The target was the BLUF domain of photoactivated adenylate cyclase subunit alpha from Euglena gracilis: LITLTYISQAAHPMSRLDLASIQRIAFARNESSNITGSLLYVSGLFVQTLEGPKGAVVSLYLKIRQDKRHKDVVAVFMAPIDERVYGSPLDMT

The starting binder was an antibody Fv: VH: QVQLQQSGPRLVRPSQTLSLTCAISGDSISSGLHSWSWIRQSPSRGLEWLGRTYHDGKWGNDYAVSVKSRITVNPDTSRNQFTLQLNSVTPEDTALYYCARNPKGEDPDIFGYFDYWGQGTLVTVSS VL: QSALTQPASVSGSPGQSITISCTGTSSNVIFGLDFNWYQQHPDKAPKVLLYEDSNRPSGVSSRFSGSKSGNTASLTISGLQAEDQADYHCSSLDLQRGEVFGGGTKLTVL

The predicted pose of the binder on its target:
Amino acid sequence: LITLTYISQAAHPMSRLDLASIQRIAFARNESSNITGSLLYVSGLFVQTLEGPKGAVVSLYLKIRQDKRHKDVVAVFMAPIDERVYGSPLDMT
Amino acid sequence: QVQLQQSGPRLVRPSQTLSLTCAISGDSISSGLHSWSWIRQSPSRGLEWLGRTYHDGKWGNDYAVSVKSRITVNPDTSRNQFTLQLNSVTPEDTALYYCARNPKGEDPDIFGYFDYWGQGTLVTVSS
Amino acid sequence: QSALTQPASVSGSPGQSITISCTGTSSNVIFGLDFNWYQQHPDKAPKVLLYEDSNRPSGVSSRFSGSKSGNTASLTISGLQAEDQADYHCSSLDLQRGEVFGGGTKLTVL
């Protein structure tokens, strides 16, 4: 298991509908890949933490970097973990 | 037995596009099981991964930051091959170019190791 | 200016054991990732020796072994033979740069 946190800049201001769509799609994707985590959107920035198997988390992160809804994606922390902090595929705030 | 056979021009002029092809035998690119990479080697920079194509419901790409603005890697499932295009080349792009397979292990892994390599194509960029 | 640092050369005599090191940059972003090792004879493509730090593909001699401590991977070749004379490359994933290789190590068997 690993944890990975990244920060990115939203490509445009996100509406409530935009965030609901992101939440629904990301939840399903994370659940199918045995990934748990969180997504924070504040002041035009995304902060996301992903927890799960190393291959799945890194593969998902590389795909997330290609997503057009944000830019300037930077991984700021990655480490092995013994147990998960988040109880669901996506805790959104 | 998996084999990767490369083809393409060995001399390219500056500002033009470098194009190479990697034909696959003993495996099927259309299975979507593995990812497929281009790597180059030069005396000054050693081995340098350029990019890959992969399938996870649709075809996608992952490119090295150093070439991201100039590179395209495409699958050709009908011919069981994949291609490299590198635009706006300069003499610094002179290198021995390899194609290689990234096998998928038990973990979903598009960034693992390279188990099969093509024979190499020395491409010279010169006037 | 590789993200992975290897010694430029090492040497040994037939029958000896040698170790080649590969050290990643001191970045927290690199530490969770696996190292791979390749052998490259002159005028040949690289051939994978080890993946995921210590795993040998089928057909690779048990004389080749690997380990990792922190951000430093090690390739050990035991029972050195003349055909082991080659270049050896390590690789890993850099989350910013993509797949990265070390500068390579030339092994000479004396």

The site comprised a helix spanning K54 to Q66, the neighbouring strand from V74 to P80, and L4 and V73 nearby. Initially, heavy Y54, heavy D56 and heavy F111 lay against the helix, light D34 paired with K54, and light V29, light L33 and light L95 reached the strand. Numbering is sequential along each chain, and residues not marked heavy or light belong to the target. All structures and effects on binding were computed rather than measured.

## Round 1: light G32Y/L33M

In CDR-L1, light G32 grazed K54 and M78, while light L33 rested on M78. Substituting both left predicted affinity about the same, and the starting design remained the parent. The pose shifted, with the tyrosine covering M78, A79 and P80 and hydrogen-bonding to K54 through its backbone. The methionine stayed on M78, but heavy Y54 left K63, perhaps offsetting the gains.

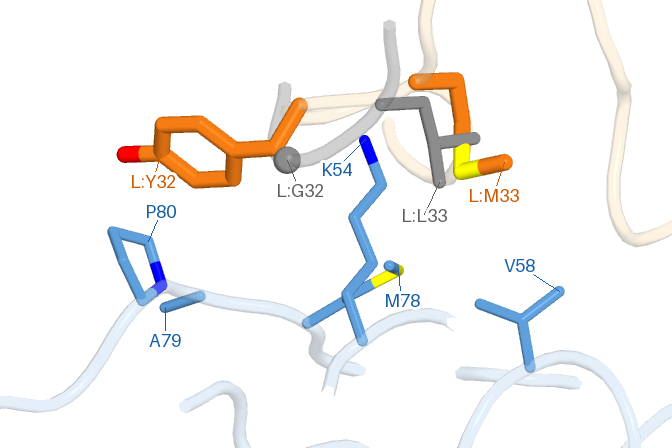
Light G32Y/L33M with K54, V58, M78, A79 and P80, showing old side chains in gray, new ones in orange and target residues in blue. Each close-up shows one of several predicted models, with close polar atoms joined by dashes; a bond that most other predictions lack is treated as absent in the text.

## Round 2: heavy G60W, light F31Q

Heavy G60, in CDR-H2, had no stable contact, and light F31 only brushed M78. The variant was predicted to bind far more tightly and became the parent. The tryptophan lay against K63, the backbone of heavy N61 hydrogen-bonded to Q66, and the glutamine made no lasting contact. An indole covering the lysine's aliphatic stem is a plausible explanation, although the two substitutions were not separated.

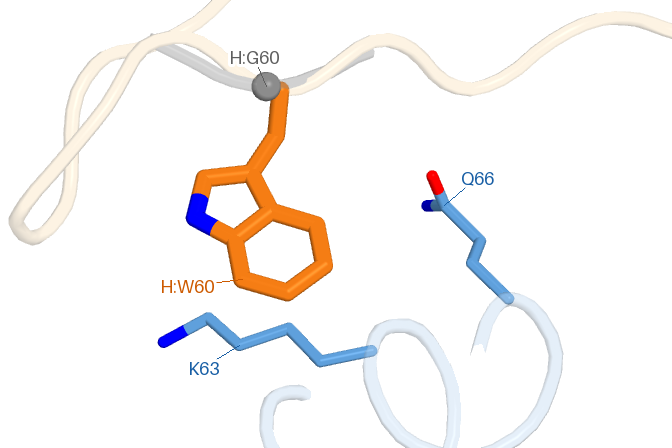
Heavy G60W with target K63 and Q66.

## Round 3: light Q96N

Light Q96, in CDR-L3, made only glancing contact with R65 and V74. Shortening it by one methylene raised predicted affinity, and the substitution was carried forward. The asparagine hydrogen-bonded to Y61, R65 and the A75 backbone while fitting against V74 and A75. Adjacent light L95 gained contacts with L4, Y61 and M78. The shorter amide probably suited the junction of helix and strand, letting the loop settle there.

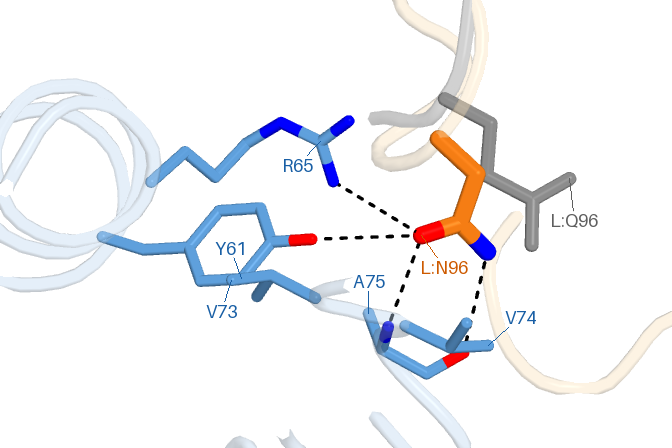
Light Q96N with target Y61, R65 and V73 to A75.

## Round 4: light G32W/L95Y

The backbone of light G32 now bonded to K54, and light L95 sat among L4, Y61, A75 and M78. With aromatic residues at both positions, the design was less likely to bind, by the model. The tryptophan found no steady partner, and the tyrosine met V58 and M78 but lost L4 and A75. Leucine may fit this nonpolar patch better, though either substitution could have been responsible.

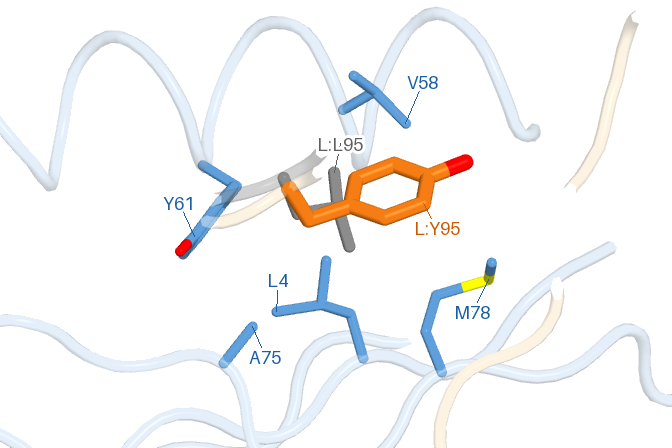
Light L95Y with target L4, V58, Y61, A75 and M78.

## Round 5: heavy D109S

Heavy D109, in CDR-H3, did not consistently reach the target. Serine was predicted to be tolerated, without advantage, so the parent was retained. It only skimmed S59, while heavy P108 gained contact with G55 and S59 and light V29 left A75. The carboxylate apparently contributed little in this parent.

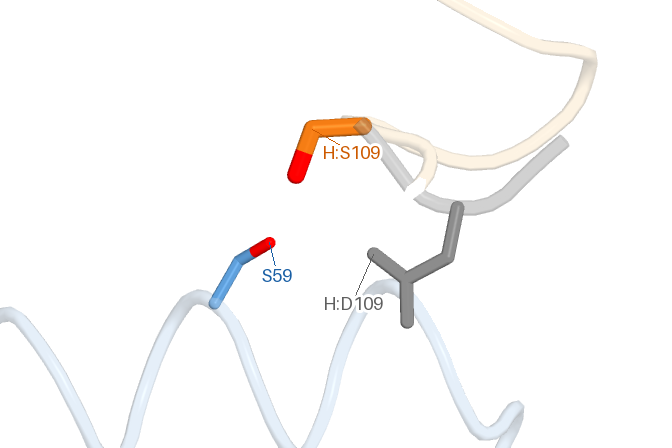
Heavy D109S with target S59, the old binder superposed on the new pose.

## Round 6: heavy W60A/N61S, light N96M

Heavy W60 covered K63 and Q66, the heavy N61 backbone bonded to Q66, and light N96 bonded to Y61, R65 and A75. Replacing all three was predicted to be severely damaging. The binder could no longer be placed reliably, so no new contacts could be assigned. Losing the ring and the light-chain amide together may have removed two anchors at once.

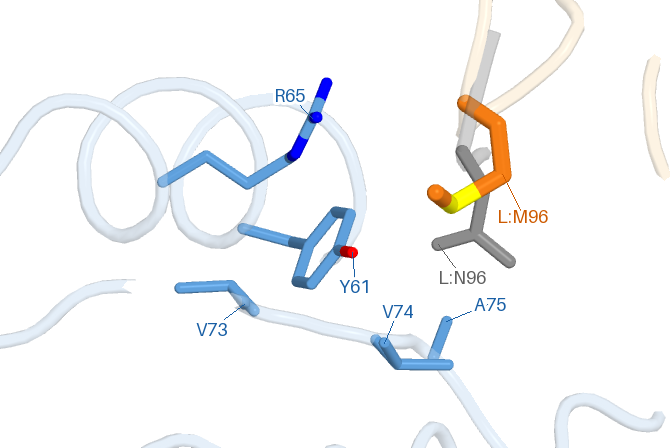
Light N96M with target Y61, R65 and V73 to A75.

## Round 7: light D34Q

Light D34 formed a salt bridge with K54. Predicted affinity was essentially unchanged with the neutral amide, and the parent stood. Both the glutamine and light L33 leaned against K54, suggesting that packing around this lysine could compensate for the lost charge pair.

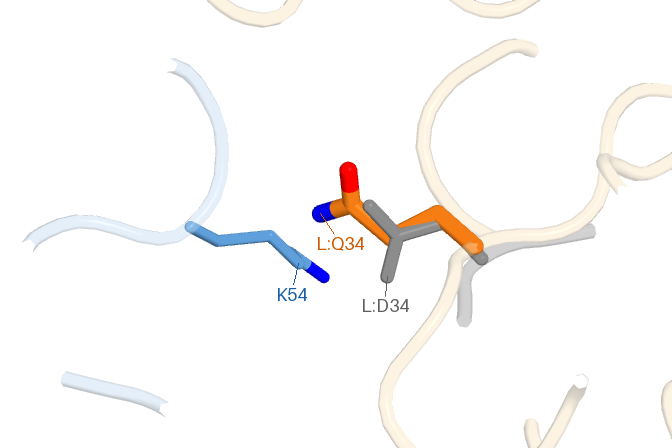
Light D34Q with target K54.

## Round 8: heavy W60N, light N28D/G32Y

In the parent, heavy W60 contacted K63 and Q66, light N28 grazed V76 and M78, and the light G32 backbone bonded to K54. By the model, the variant was about as likely to bind, and it was not adopted. The asparagine lost the helix contacts, while the aspartate and tyrosine merely brushed the strand. New packing by heavy I110 on S59 and light I30 on A75 and V76 may have made up the difference.

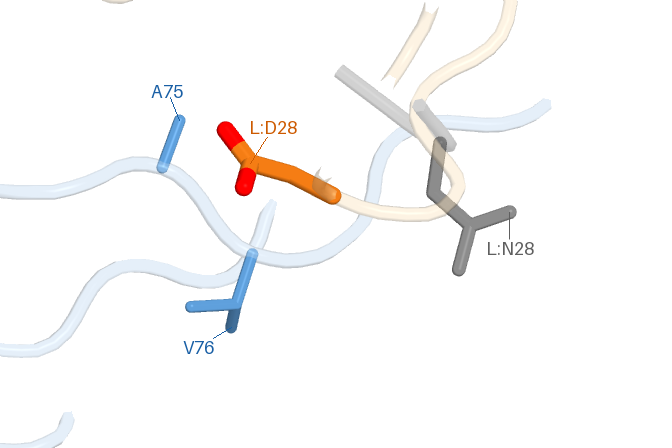
Light N28D with target A75 and V76, the old binder superposed on the new pose.

## Round 9: heavy W60Y, light L33M

These substitutions replaced the indole over K63 and Q66 and the leucine against M78. They were predicted to be tolerated, leaving the parent in place. Tyrosine kept both helix contacts, and methionine reached V58 as well as M78. Each presumably preserved enough of its predecessor's aromatic or nonpolar character.

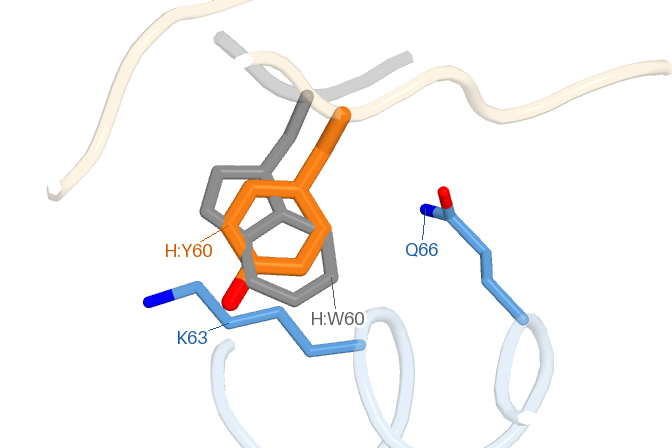
Heavy W60Y with target K63 and Q66.

## Round 10: light V29Y/N96E

Light V29 rested on A75 and V76, and light N96 bridged Y61, R65 and the strand. The double variant was predicted to bind more weakly. The tyrosine had no stable contact. Glutamate formed a salt bridge with R65 and kept the bond to the A75 backbone, but lost Y61, while light L95 withdrew from L4 and M78. The new charge pair seemingly could not offset the poorer fit of one or both loops.

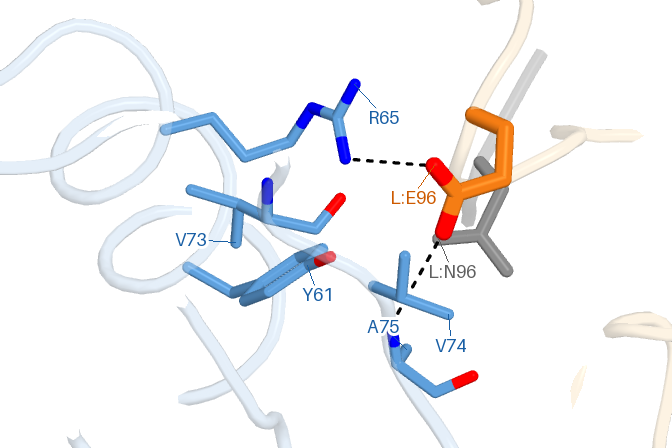
Light N96E with target Y61, R65 and V73 to A75.

## Round 11: heavy W60D/F111I

Both original rings faced the helix, heavy W60 at K63 and Q66 and heavy F111 at V58, S59 and L62. Predicted affinity was far lower after their replacement. The aspartate scarcely reached Q66, the isoleucine made no steady contact, and heavy D56 lost its packing against K63. Reduced coverage of the helix was a likely cause, and the added negative charge formed no salt bridge with K63.

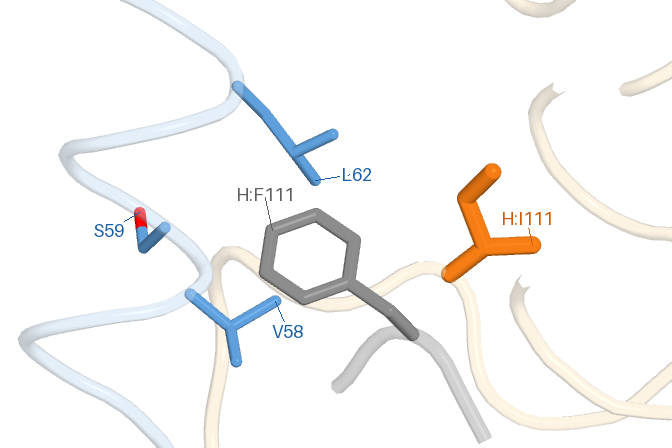
Heavy F111I with target V58, S59 and L62.

## Round 12: heavy F111M, light V29L/Q31D

Heavy F111 lay on V58, S59 and L62, light V29 met A75 and V76, and light Q31 brushed M78. The combination was predicted to be neutral and was not kept. Leucine preserved the valine's contacts, aspartate grazed M78 and P80, and methionine had no consistent partner. The phenylalanine's contacts thus appeared dispensable here, perhaps because heavy D107 and heavy D109 gained hydrogen bonds to the helix.

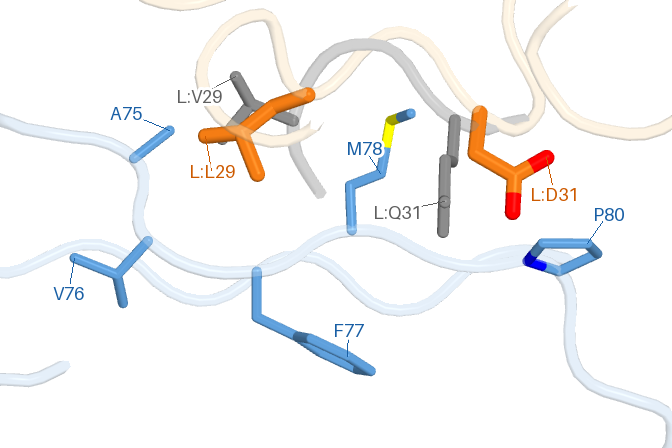
Light V29L/Q31D with target A75 to M78 and P80.

## Round 13: heavy W60Y, light N28D/Q31F

Heavy W60 covered K63 and Q66, whereas light N28 and light Q31 lay at the margin of the interface near M78. Predicted binding hardly moved, and the parent was unchanged. Tyrosine held the helix contacts and added a hydrogen bond to target R29, phenylalanine met A79, and aspartate remained peripheral. Restoring light F31 without evident cost hinted that the gain in round 2 owed more to heavy G60W.

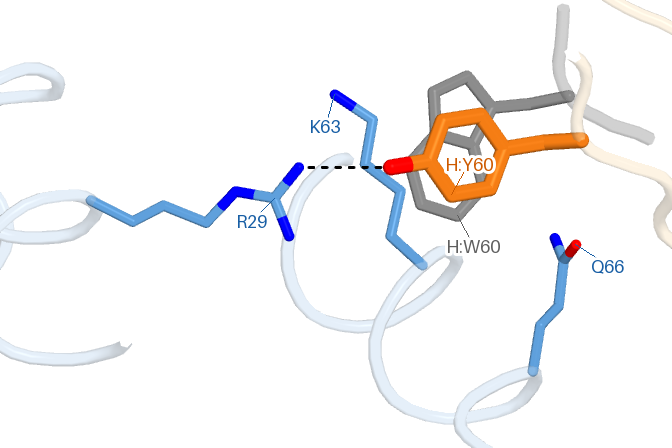
Heavy W60Y with target R29, K63 and Q66.

## Round 14: heavy W60Y

The tryptophan against K63 and Q66 was next replaced on its own. The variant was predicted to bind about as tightly as the parent, which was retained. Tyrosine contacted the same two residues, although the bond to target R29 did not recur. Either flat aromatic face therefore seemed adequate.

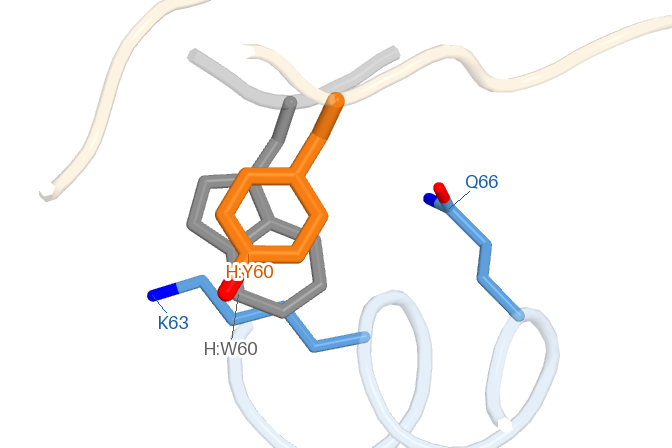
Heavy W60Y with target K63 and Q66.

## Round 15: heavy W60Q/D109Y

This pair removed the ring over K63 and Q66 and introduced one at heavy position 109, which lacked a steady contact. It was predicted to be damaging. The tyrosine spread over G55, A56 and S59, but the glutamine did not engage the target, and heavy N61 lost its bond to Q66. Packing at the start of the helix apparently failed to compensate for losses at its other end.

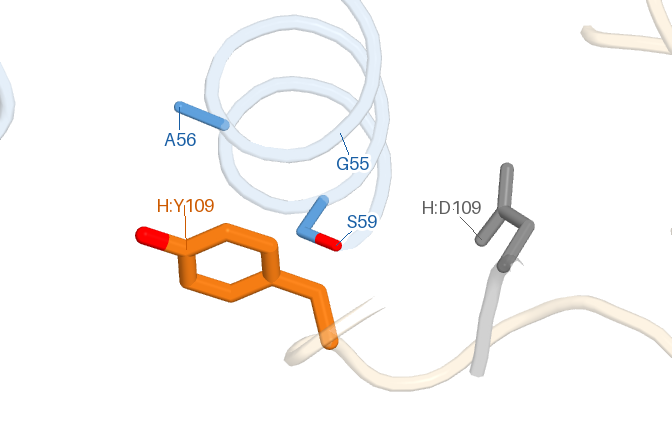
Heavy D109Y with target G55, A56 and S59, the old binder superposed on the new pose.

## Round 16: heavy W60N, light N28D/L33V

Heavy W60 lay against K63 and Q66, light N28 skimmed the strand, and light L33 rested on M78. The variant had lower predicted affinity. Valine contacted K54, V58 and M78, but the asparagine was again disengaged and the aspartate marginal. Round 8 had shared those two substitutions, so light L33V or the absence of light G32Y may have mattered. The contacts did not clearly explain the difference.

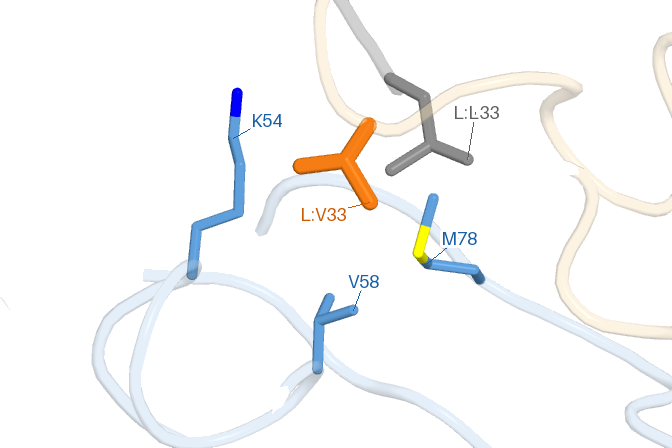
Light L33V with target K54, V58 and M78.

## Round 17: heavy P103T/E106S, light G32Q

Neither heavy P103 nor heavy E106, both in CDR-H3, had a stable contact, while the light G32 backbone bonded to K54. Together the substitutions were predicted to be advantageous, and this design became the parent. None of the new residues steadily touched the target, so direct contacts did not explain the gain. Heavy I110 gained G55 and light I30 gained V76, possibly reflecting altered loop conformations.

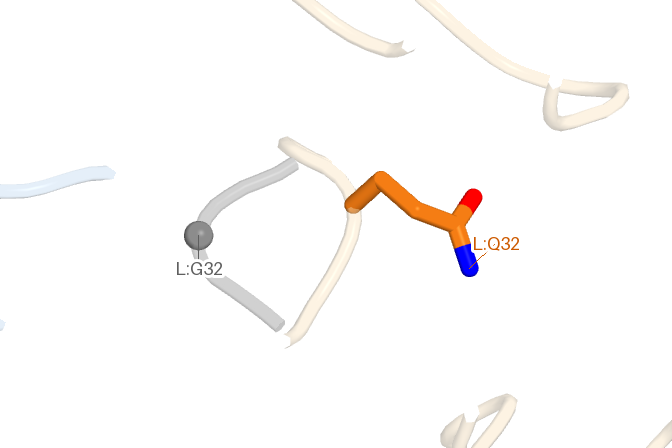
Light G32Q, the old binder superposed on the new pose, with no target residue near enough to be drawn.

## Round 18: light I30S/G98L

Light I30 lay along A75, V76 and F77, while light G98 had no regular partner. The variant was probably less likely to bind, by the model, and was not carried forward. Serine only brushed M78, and leucine scarcely reached L62 and R65. Any loss may have come from removing nonpolar cover from the strand.

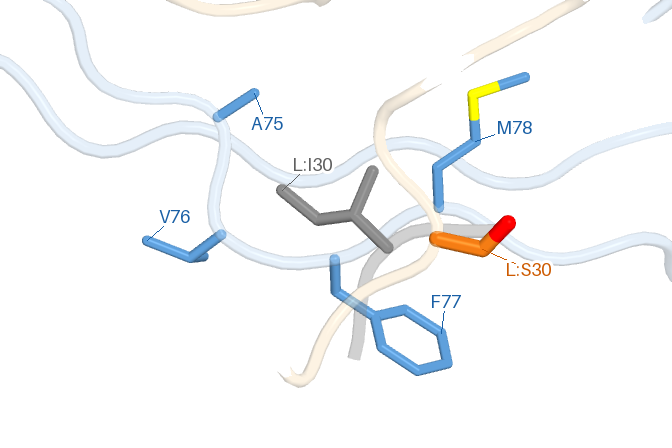
Light I30S with target A75 to M78.

## The resulting design

The best design came from round 17 and carried heavy G60W/P103T/E106S and light F31Q/G32Q/Q96N. It was predicted to bind far more tightly than the starting Fv, with a confidently modelled interface.

Its sequence was: VH: QVQLQQSGPRLVRPSQTLSLTCAISGDSISSGLHSWSWIRQSPSRGLEWLGRTYHDGKWWNDYAVSVKSRITVNPDTSRNQFTLQLNSVTPEDTALYYCARNTKGSDPDIFGYFDYWGQGTLVTVSS VL: QSALTQPASVSGSPGQSITISCTGTSSNVIQQLDFNWYQQHPDKAPKVLLYEDSNRPSGVSSRFSGSKSGNTASLTISGLQAEDQADYHCSSLDLNRGEVFGGGTKLTVL

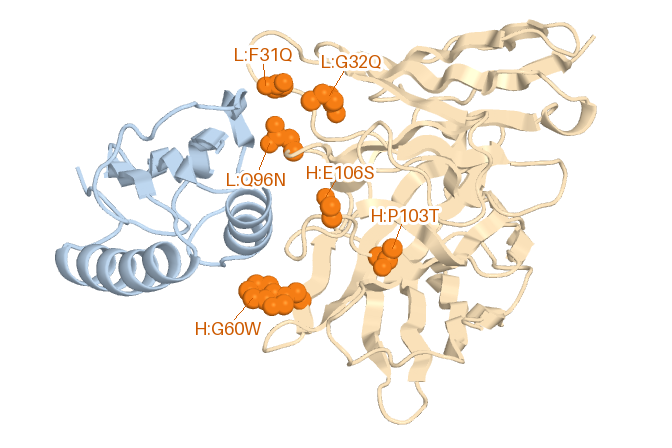
The final complex, with the target in pale blue, the binder in pale orange and side chains differing from the start as orange spheres.

The predictions favored a binder that held both helix and strand. At their junction, the clearest preference was for asparagine at light 96, which in the final model bonded to Y61 and the A75 backbone, beside a leucine at light 95 that fitted L4, Y61, A75 and M78. Over K63 and Q66, they favored tryptophan or tyrosine at heavy 60, alongside the salt bridge from heavy D56. Along the strand, the final model placed nonpolar side chains at light 30 and light 33, with backbone hydrogen bonds from light V29 and light Q31 to M78.

There was more latitude at light 34, which accepted glutamine, and at heavy 109, which accepted serine. The predictions generally disfavored small or polar non-aromatic residues at heavy 60, although one combination tolerated asparagine. They also argued against tyrosine at light 29 or light 95, longer side chains at light 96, and probably serine at light 30, but most of these warnings came from combined substitutions. Added peripheral contacts were seldom enough to raise predicted affinity.